# Fitting a nanobody to an HPr protein

A leucine on a helix of our target, an HPr family phosphocarrier protein from Glycomyces, offers a greasy handhold. The starting nanobody gathers around it and its hydrophobic neighbors.

Target: MAERRVKVTTEVGIQARPATVFVETAAQSAGEVFIAKTDGERHDAKSILQVLVLDVRPGDEIVLTGDDEDVLDRLAALVSASGTTGEHAGAEDGRDFADIDER

Starting nanobody: EVQLVESGGGLVQPGGSLRLSCAASDYLSRFNAMGWYRQAPGKGREFVAAITSGGRTDYADSVKGRFTISRDNSKNTVYLQMNSLRAEDTAVYYCAAVRLGGRSFLYWGQGTQVTVSS

A model of the two together, with the target as the first chain:
Amino acid sequence: MAERRVKVTTEVGIQARPATVFVETAAQSAGEVFIAKTDGERHDAKSILQVLVLDVRPGDEIVLTGDDEDVLDRLAALVSASGTTGEHAGAEDGRDFADIDER
Amino acid sequence: EVQLVESGGGLVQPGGSLRLSCAASDYLSRFNAMGWYRQAPGKGREFVAAITSGGRTDYADSVKGRFTISRDNSKNTVYLQMNSLRAEDTAVYYCAAVRLGGRSFLYWGQGTQVTVSS
């Protein structure tokens, strides 16, 4: 499984509508997708209950785990307003957010 | 106002069984998911089990094969059947429910104590 460590820099973290988008994006992976806070246990990133209870806030560091690296990169971009480089998400990171919203 | 009320906790010996209930004050079909968390003294809340409105279930690895989540829509109640109980299952068990809409709502019950001791 691939892994992405991401510092959450969005203003609301993973709450409310961002949490719904996060879970729907994770669901695009055919395989499992996990989310954890640093030193925490893994939770199912496809479960809206588990994601909301995790209570990811701005400034938290999370670890995303799964086999679909494109989905992991999109999830990292959702929680990192401009912190994710183009290395994993392509040349212009803002385009990834537009793709998620246009579904 | 949504209320979740847990019941069925108690003292049980290792290897024993308990069945927890979580009665909701609203139709279960109005929640996207419901589930159980637990909290042992000095620890954070830990995921135990969840069931979606479509019936898909999920379990923490530590309880797979021993615990079963189910629901009865006619009684607006979610159950947790706990078998082969161990001392490490000792905790306060909380029912949780999520309703999605324009805003997301997370509801918690007040908890029911489960103690597994000789």

All structures and effects here are computed, with each outcome drawn from comparing predicted interfaces. Numbering runs sequentially along each chain, without an antibody scheme, and mutations are always in the binder.

## G35K and A50M

Binder Gly35 (CDR1) and Ala50 (CDR2) only graze target Leu49. After G35K and A50M, how well does the nanobody bind? Probably less well, and no reliable pose emerges. Either long side chain might crowd the leucine.

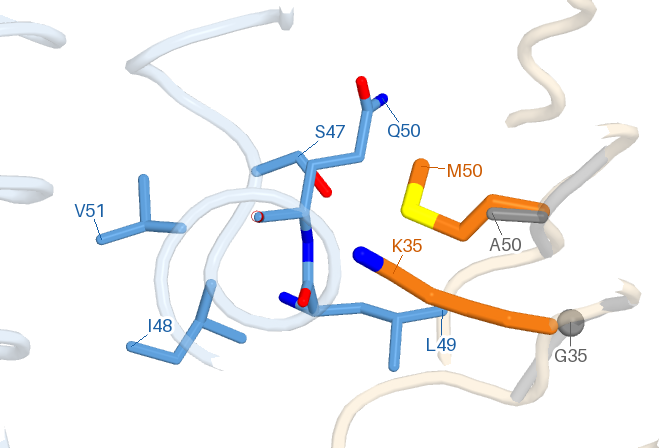
G35K and A50M near target Leu49 and Gln50, with old side chains gray, new ones orange and target residues blue. Throughout, dashed lines are the polar contacts of just the one model drawn; a bond that most other predictions lack is treated as absent in the text.

## G35L and V98T

Binder Gly35 skims target Leu49, while Val98 (CDR3) packs against Leu49 and Leu52. Does the G35L, V98T variant retain less affinity than the best design so far? Yes, the prediction is less. Its placement is uncertain; bulk at 35 or a hydroxyl among leucines could be responsible.

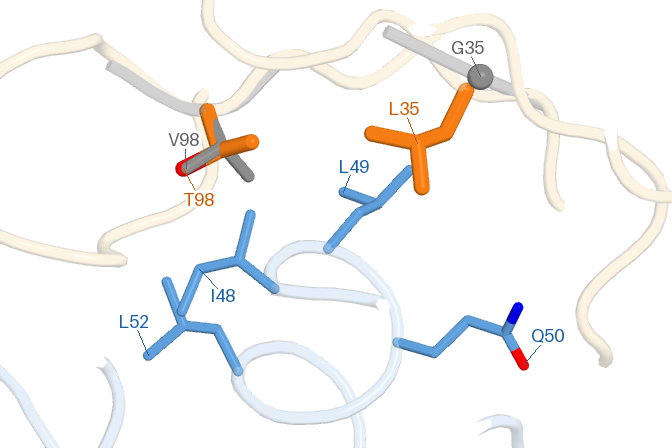
G35L and V98T beside target Leu49 and Leu52.

## R56Y

Binder Arg56 (CDR2) lightly touches target Asp44 and Lys46. How does R56Y compare with the best design so far? Its predicted affinity falls short, with no dependable pose. Losing a positive charge near the aspartate may matter.

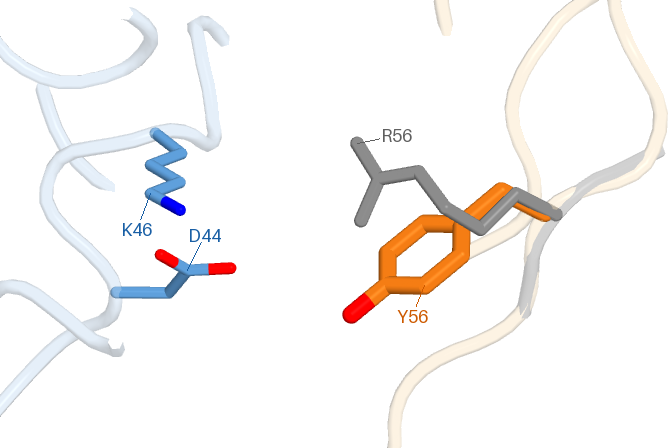
R56Y near target Asp44 and Lys46.

## A33F

Binder Ala33 (CDR1) just reaches target Leu49. If A33F were the only difference, would binding stay the same? No, it is expected to decrease. The complex becomes uncertain, perhaps because the ring lacks room.

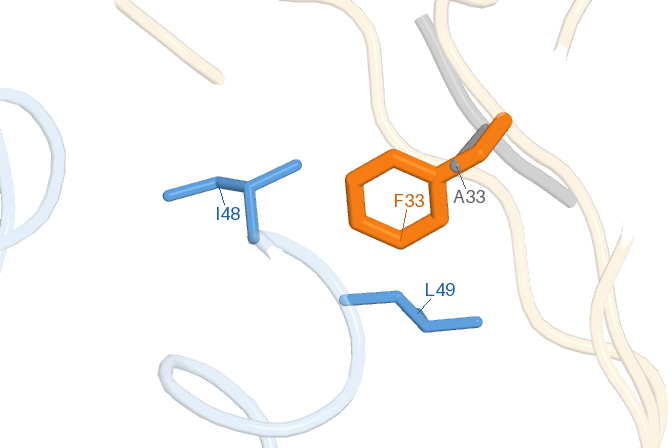
A33F beside target Ile48 and Leu49.

## A33L

A33L puts leucine in place of that same alanine at the edge of target Leu49. What does it do to binding? It weakens predicted binding, again without a trustworthy pose. Both replacements are hydrophobic, so size is the likelier problem.

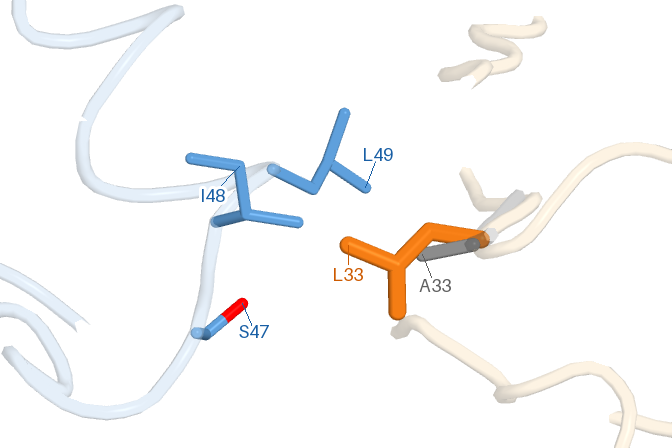
A33L near target Ser47, Ile48 and Leu49.

## S104T and L106F

In CDR3, Ser104 brushes target Ala16 and Leu52, and Leu106 rests on target Val53. After S104T and L106F, how well does the nanobody bind? Probably less well. Both add bulk, but without a credible pose we cannot blame either.

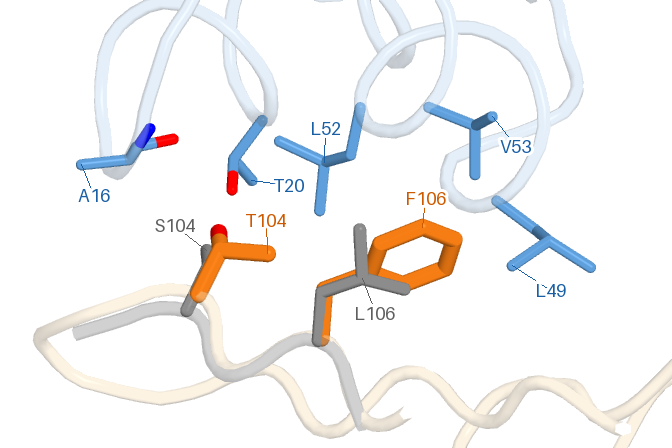
S104T and L106F near target Ala16, Leu52 and Val53.

## V98G and L100R

Binder Val98 meets target Leu49 and Leu52, and binder Leu100 (CDR3) meets target Ile48. Does the V98G, L100R variant retain less affinity? Yes, by prediction, and its position is unresolved. Removing one greasy side chain and charging another plausibly undermines the hydrophobic contact.

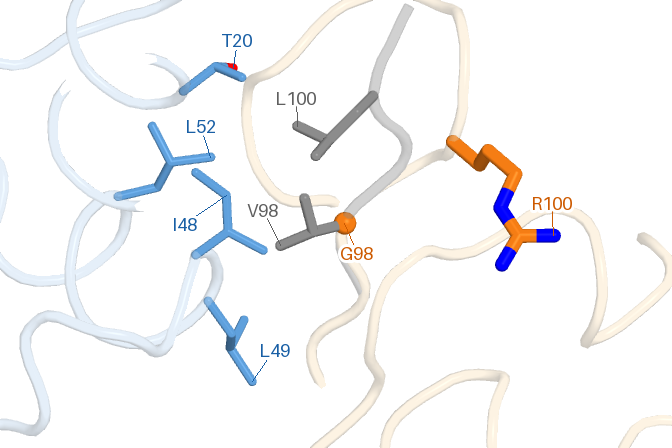
V98G and L100R near target Ile48, Leu49 and Leu52.

## L100I and L106F

Binder Leu100 lies against target Ile48, and binder Leu106 against target Val53. How does the L100I, L106F variant compare? Its predicted affinity is about the same, so we keep the starting design.

In a shifted pose, the isoleucine packs on target Ala16, Ile48 and Leu52, the phenylalanine trades Val53 for Leu52, and binder Ala50 settles on target Leu49. Staying hydrophobic may let this pair rearrange without net cost.

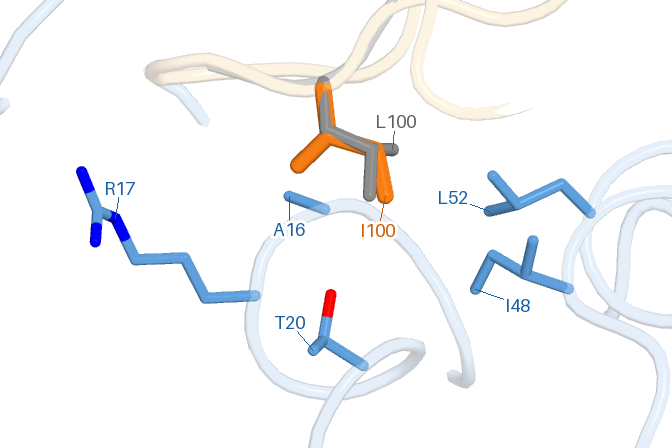
L100I among target Ala16, Ile48 and Leu52.

## L106Y

Binder Leu106 still covers target Val53. If L106Y were the only difference, would binding stay the same? No, predicted binding drops, and no firm pose is found. A large ring bearing a hydroxyl may suit this nonpolar spot poorly.

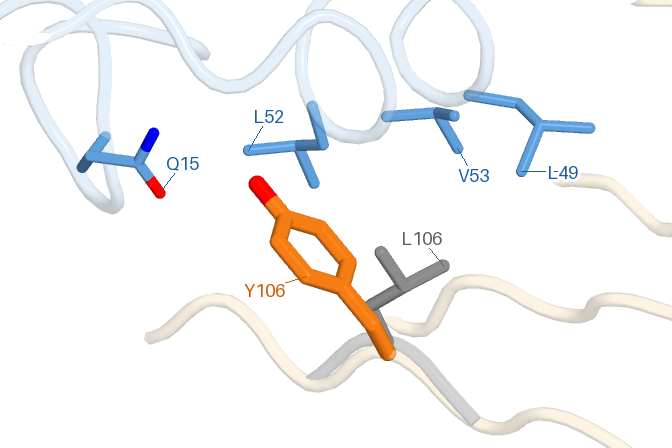
L106Y near target Leu52 and Val53.

## T52S and D58E

In CDR2, Thr52 makes no steady target contact, while Asp58 hydrogen-bonds to target Gln50 and sits near the like charge of target Asp44. What do T52S and D58E do to binding? They strengthen it in the prediction, and both carry forward.

The pose shifts. Binder Glu58 keeps the Gln50 bond and also packs on and hydrogen-bonds to target Ser47, though Asp44 remains close. Longer reach may help, but Ser52, despite lacking steady contact, could also contribute.

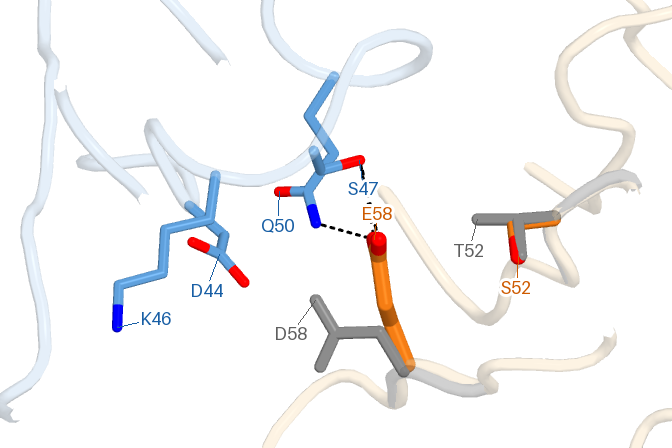
T52S and D58E with target Asp44, Ser47 and Gln50.

## R56Y and L106F

Binder Arg56 now skims target Lys46, and binder Leu106 packs on target Val53. After R56Y and L106F, how well does the nanobody bind? Probably less well than the best design so far, with no settled pose. R56Y was unfavorable alone, making it a suspect, though this pair cannot separate the effects.

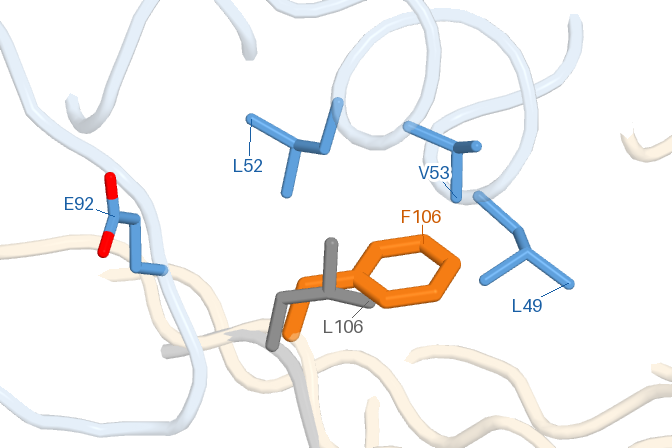
L106F near target Leu49, Leu52 and Val53.

## M34F and V98E

Binder Met34 (CDR1) scarcely touches target Leu49, while binder Val98 packs on Leu49 and Leu52. Does the M34F, V98E variant retain less affinity? Yes, far less is predicted, and the docking is unreliable. Burying a carboxylate against leucines should be costly, although the new ring may share the blame.

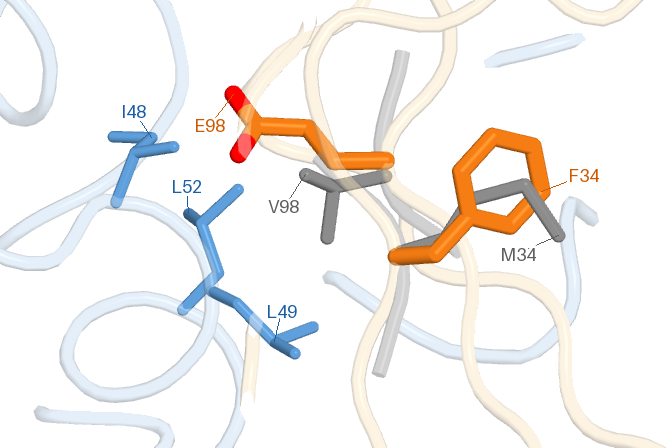
M34F and V98E near target Ile48, Leu49 and Leu52.

## L106H

L106H replaces the binder leucine lying on target Val53. How does it compare with the best design so far? It falls far short in predicted affinity and yields no convincing pose. Like tyrosine, histidine brings polar atoms to a surface that probably prefers hydrocarbon.

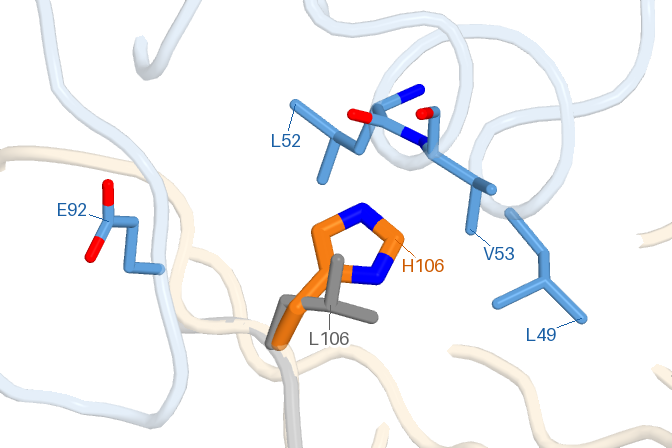
L106H beside target Leu52 and Val53.

## F105Q

Binder Phe105 (CDR3) packs against target Asp101. If F105Q were the only difference, would binding stay the same? No, it is predicted to increase, and we keep the mutation.

With a shift in pose, the glutamine packs on target Ala16 and hydrogen-bonds to its backbone, while binder Ser104 loses its bond to that backbone. An amide can satisfy a backbone group as a phenyl ring cannot, which may explain the gain.

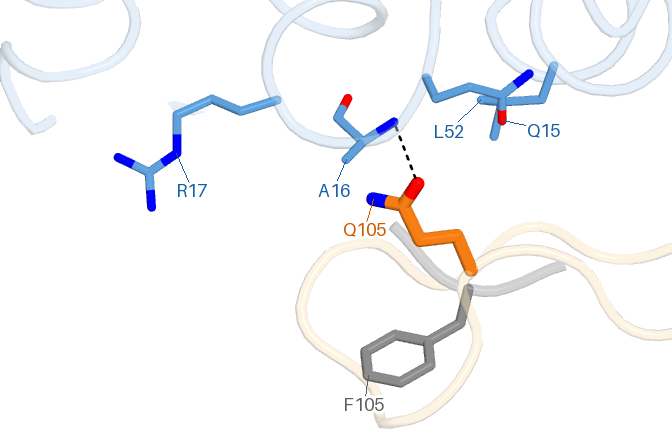
F105Q near target Ala16 and Arg17.

## F31I and M34V

In CDR1, Phe31 has no steady target contact and Met34 only grazes target Leu49. What do F31I and M34V do to binding? They strengthen predicted binding, and both carry forward.

Ile31 still makes no steady contact, Val34 still grazes the leucine, and binder Leu100 loses its packing on target Ile48. The contacts do not explain this gain.

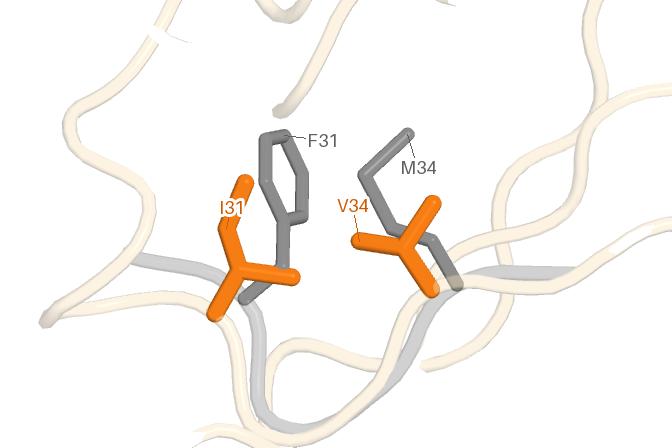
F31I and M34V, with no target residue close enough to draw.

## E58R

Binder Glu58 hydrogen-bonds to target Ser47 and Gln50, packs on Ser47, and remains near the negative Asp44. After E58R, how well does the nanobody bind? Probably better, making this the best design so far.

The pose shifts, and the arginine forms salt bridges with target Asp44 and Asp101, hydrogen-bonds to the backbones of Lys46 and Asp101, and packs on Ser47 and Asp101. Binder Ser52 and the Gly54 backbone now hydrogen-bond to target Glu102. Binder Arg56 packs there too, giving up a salt bridge with target Asp44. Turning repulsion into attraction likely drives the gain.

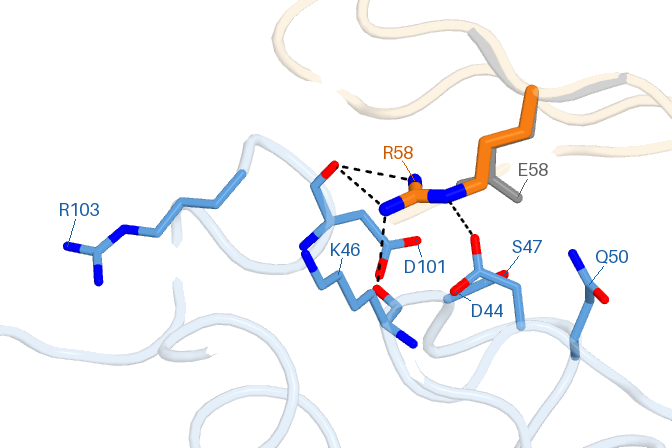
E58R among target Asp44, Lys46, Ser47 and Asp101.

## L106Y

Binder Leu106 now packs on target Leu52 as well as Val53. Does L106Y retain less affinity in this setting? Yes, far less is predicted, with no secure pose. The bulky, polar-tipped ring again seems mismatched to these aliphatic neighbors.

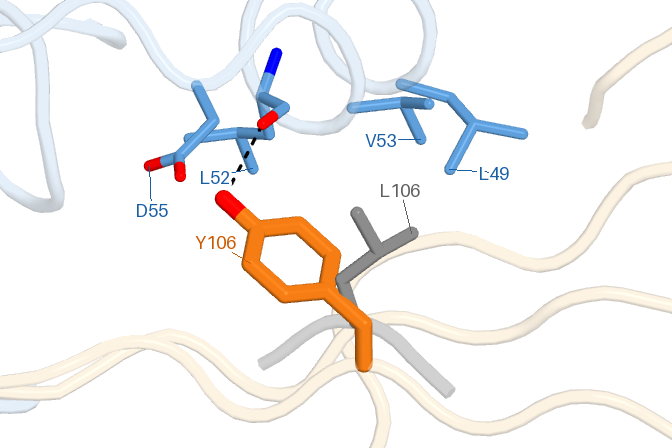
L106Y near target Leu52, Val53 and Asp55.

## What this target wants

The best design overall carries F31I, M34V, T52S, D58R and F105Q. Its modelled interface is confident, and its predicted binding is far better than the start's.

Final nanobody: EVQLVESGGGLVQPGGSLRLSCAASDYLSRINAVGWYRQAPGKGREFVAAISSGGRTRYADSVKGRFTISRDNSKNTVYLQMNSLRAEDTAVYYCAAVRLGGRSQLYWGQGTQVTVSS

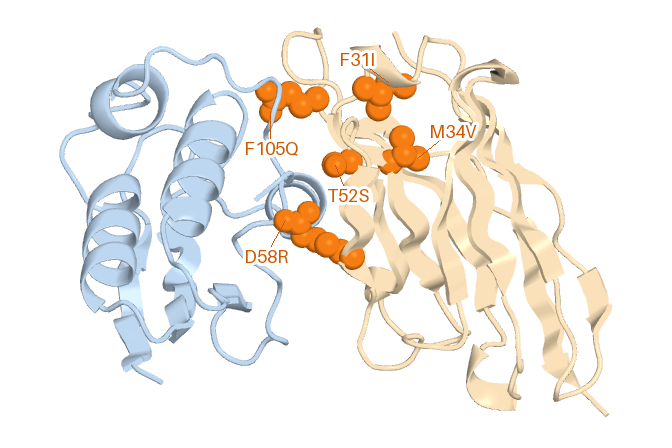
The final complex, with the target pale blue, the binder pale orange and side chains that differ from the start as orange spheres.

The predictions favor a hydrophobic center. Binder Tyr37, Val98, Leu106 and Trp108 together cover target Ile48, Leu49, Leu52 and Val53, while binder Phe47 rests on target Gln50. Binder Asn32 and Leu100 pack on target Ile100.

Around that center, they favor polar partners: arginine at binder 58 for target Asp44 and Asp101, and glutamine at binder 105 beside target Ala16. Binder Ser52, Gly54 and Arg56 engage target Glu102, and the arginine also bonds to the backbone of target Arg103.

They disfavor enlarging binder Ala33, swapping Arg56 for tyrosine, and placing tyrosine or histidine at 106. Keeping binder 35 and 50 small and 98 and 100 hydrophobic also looks prudent, though that evidence comes only from paired mutations.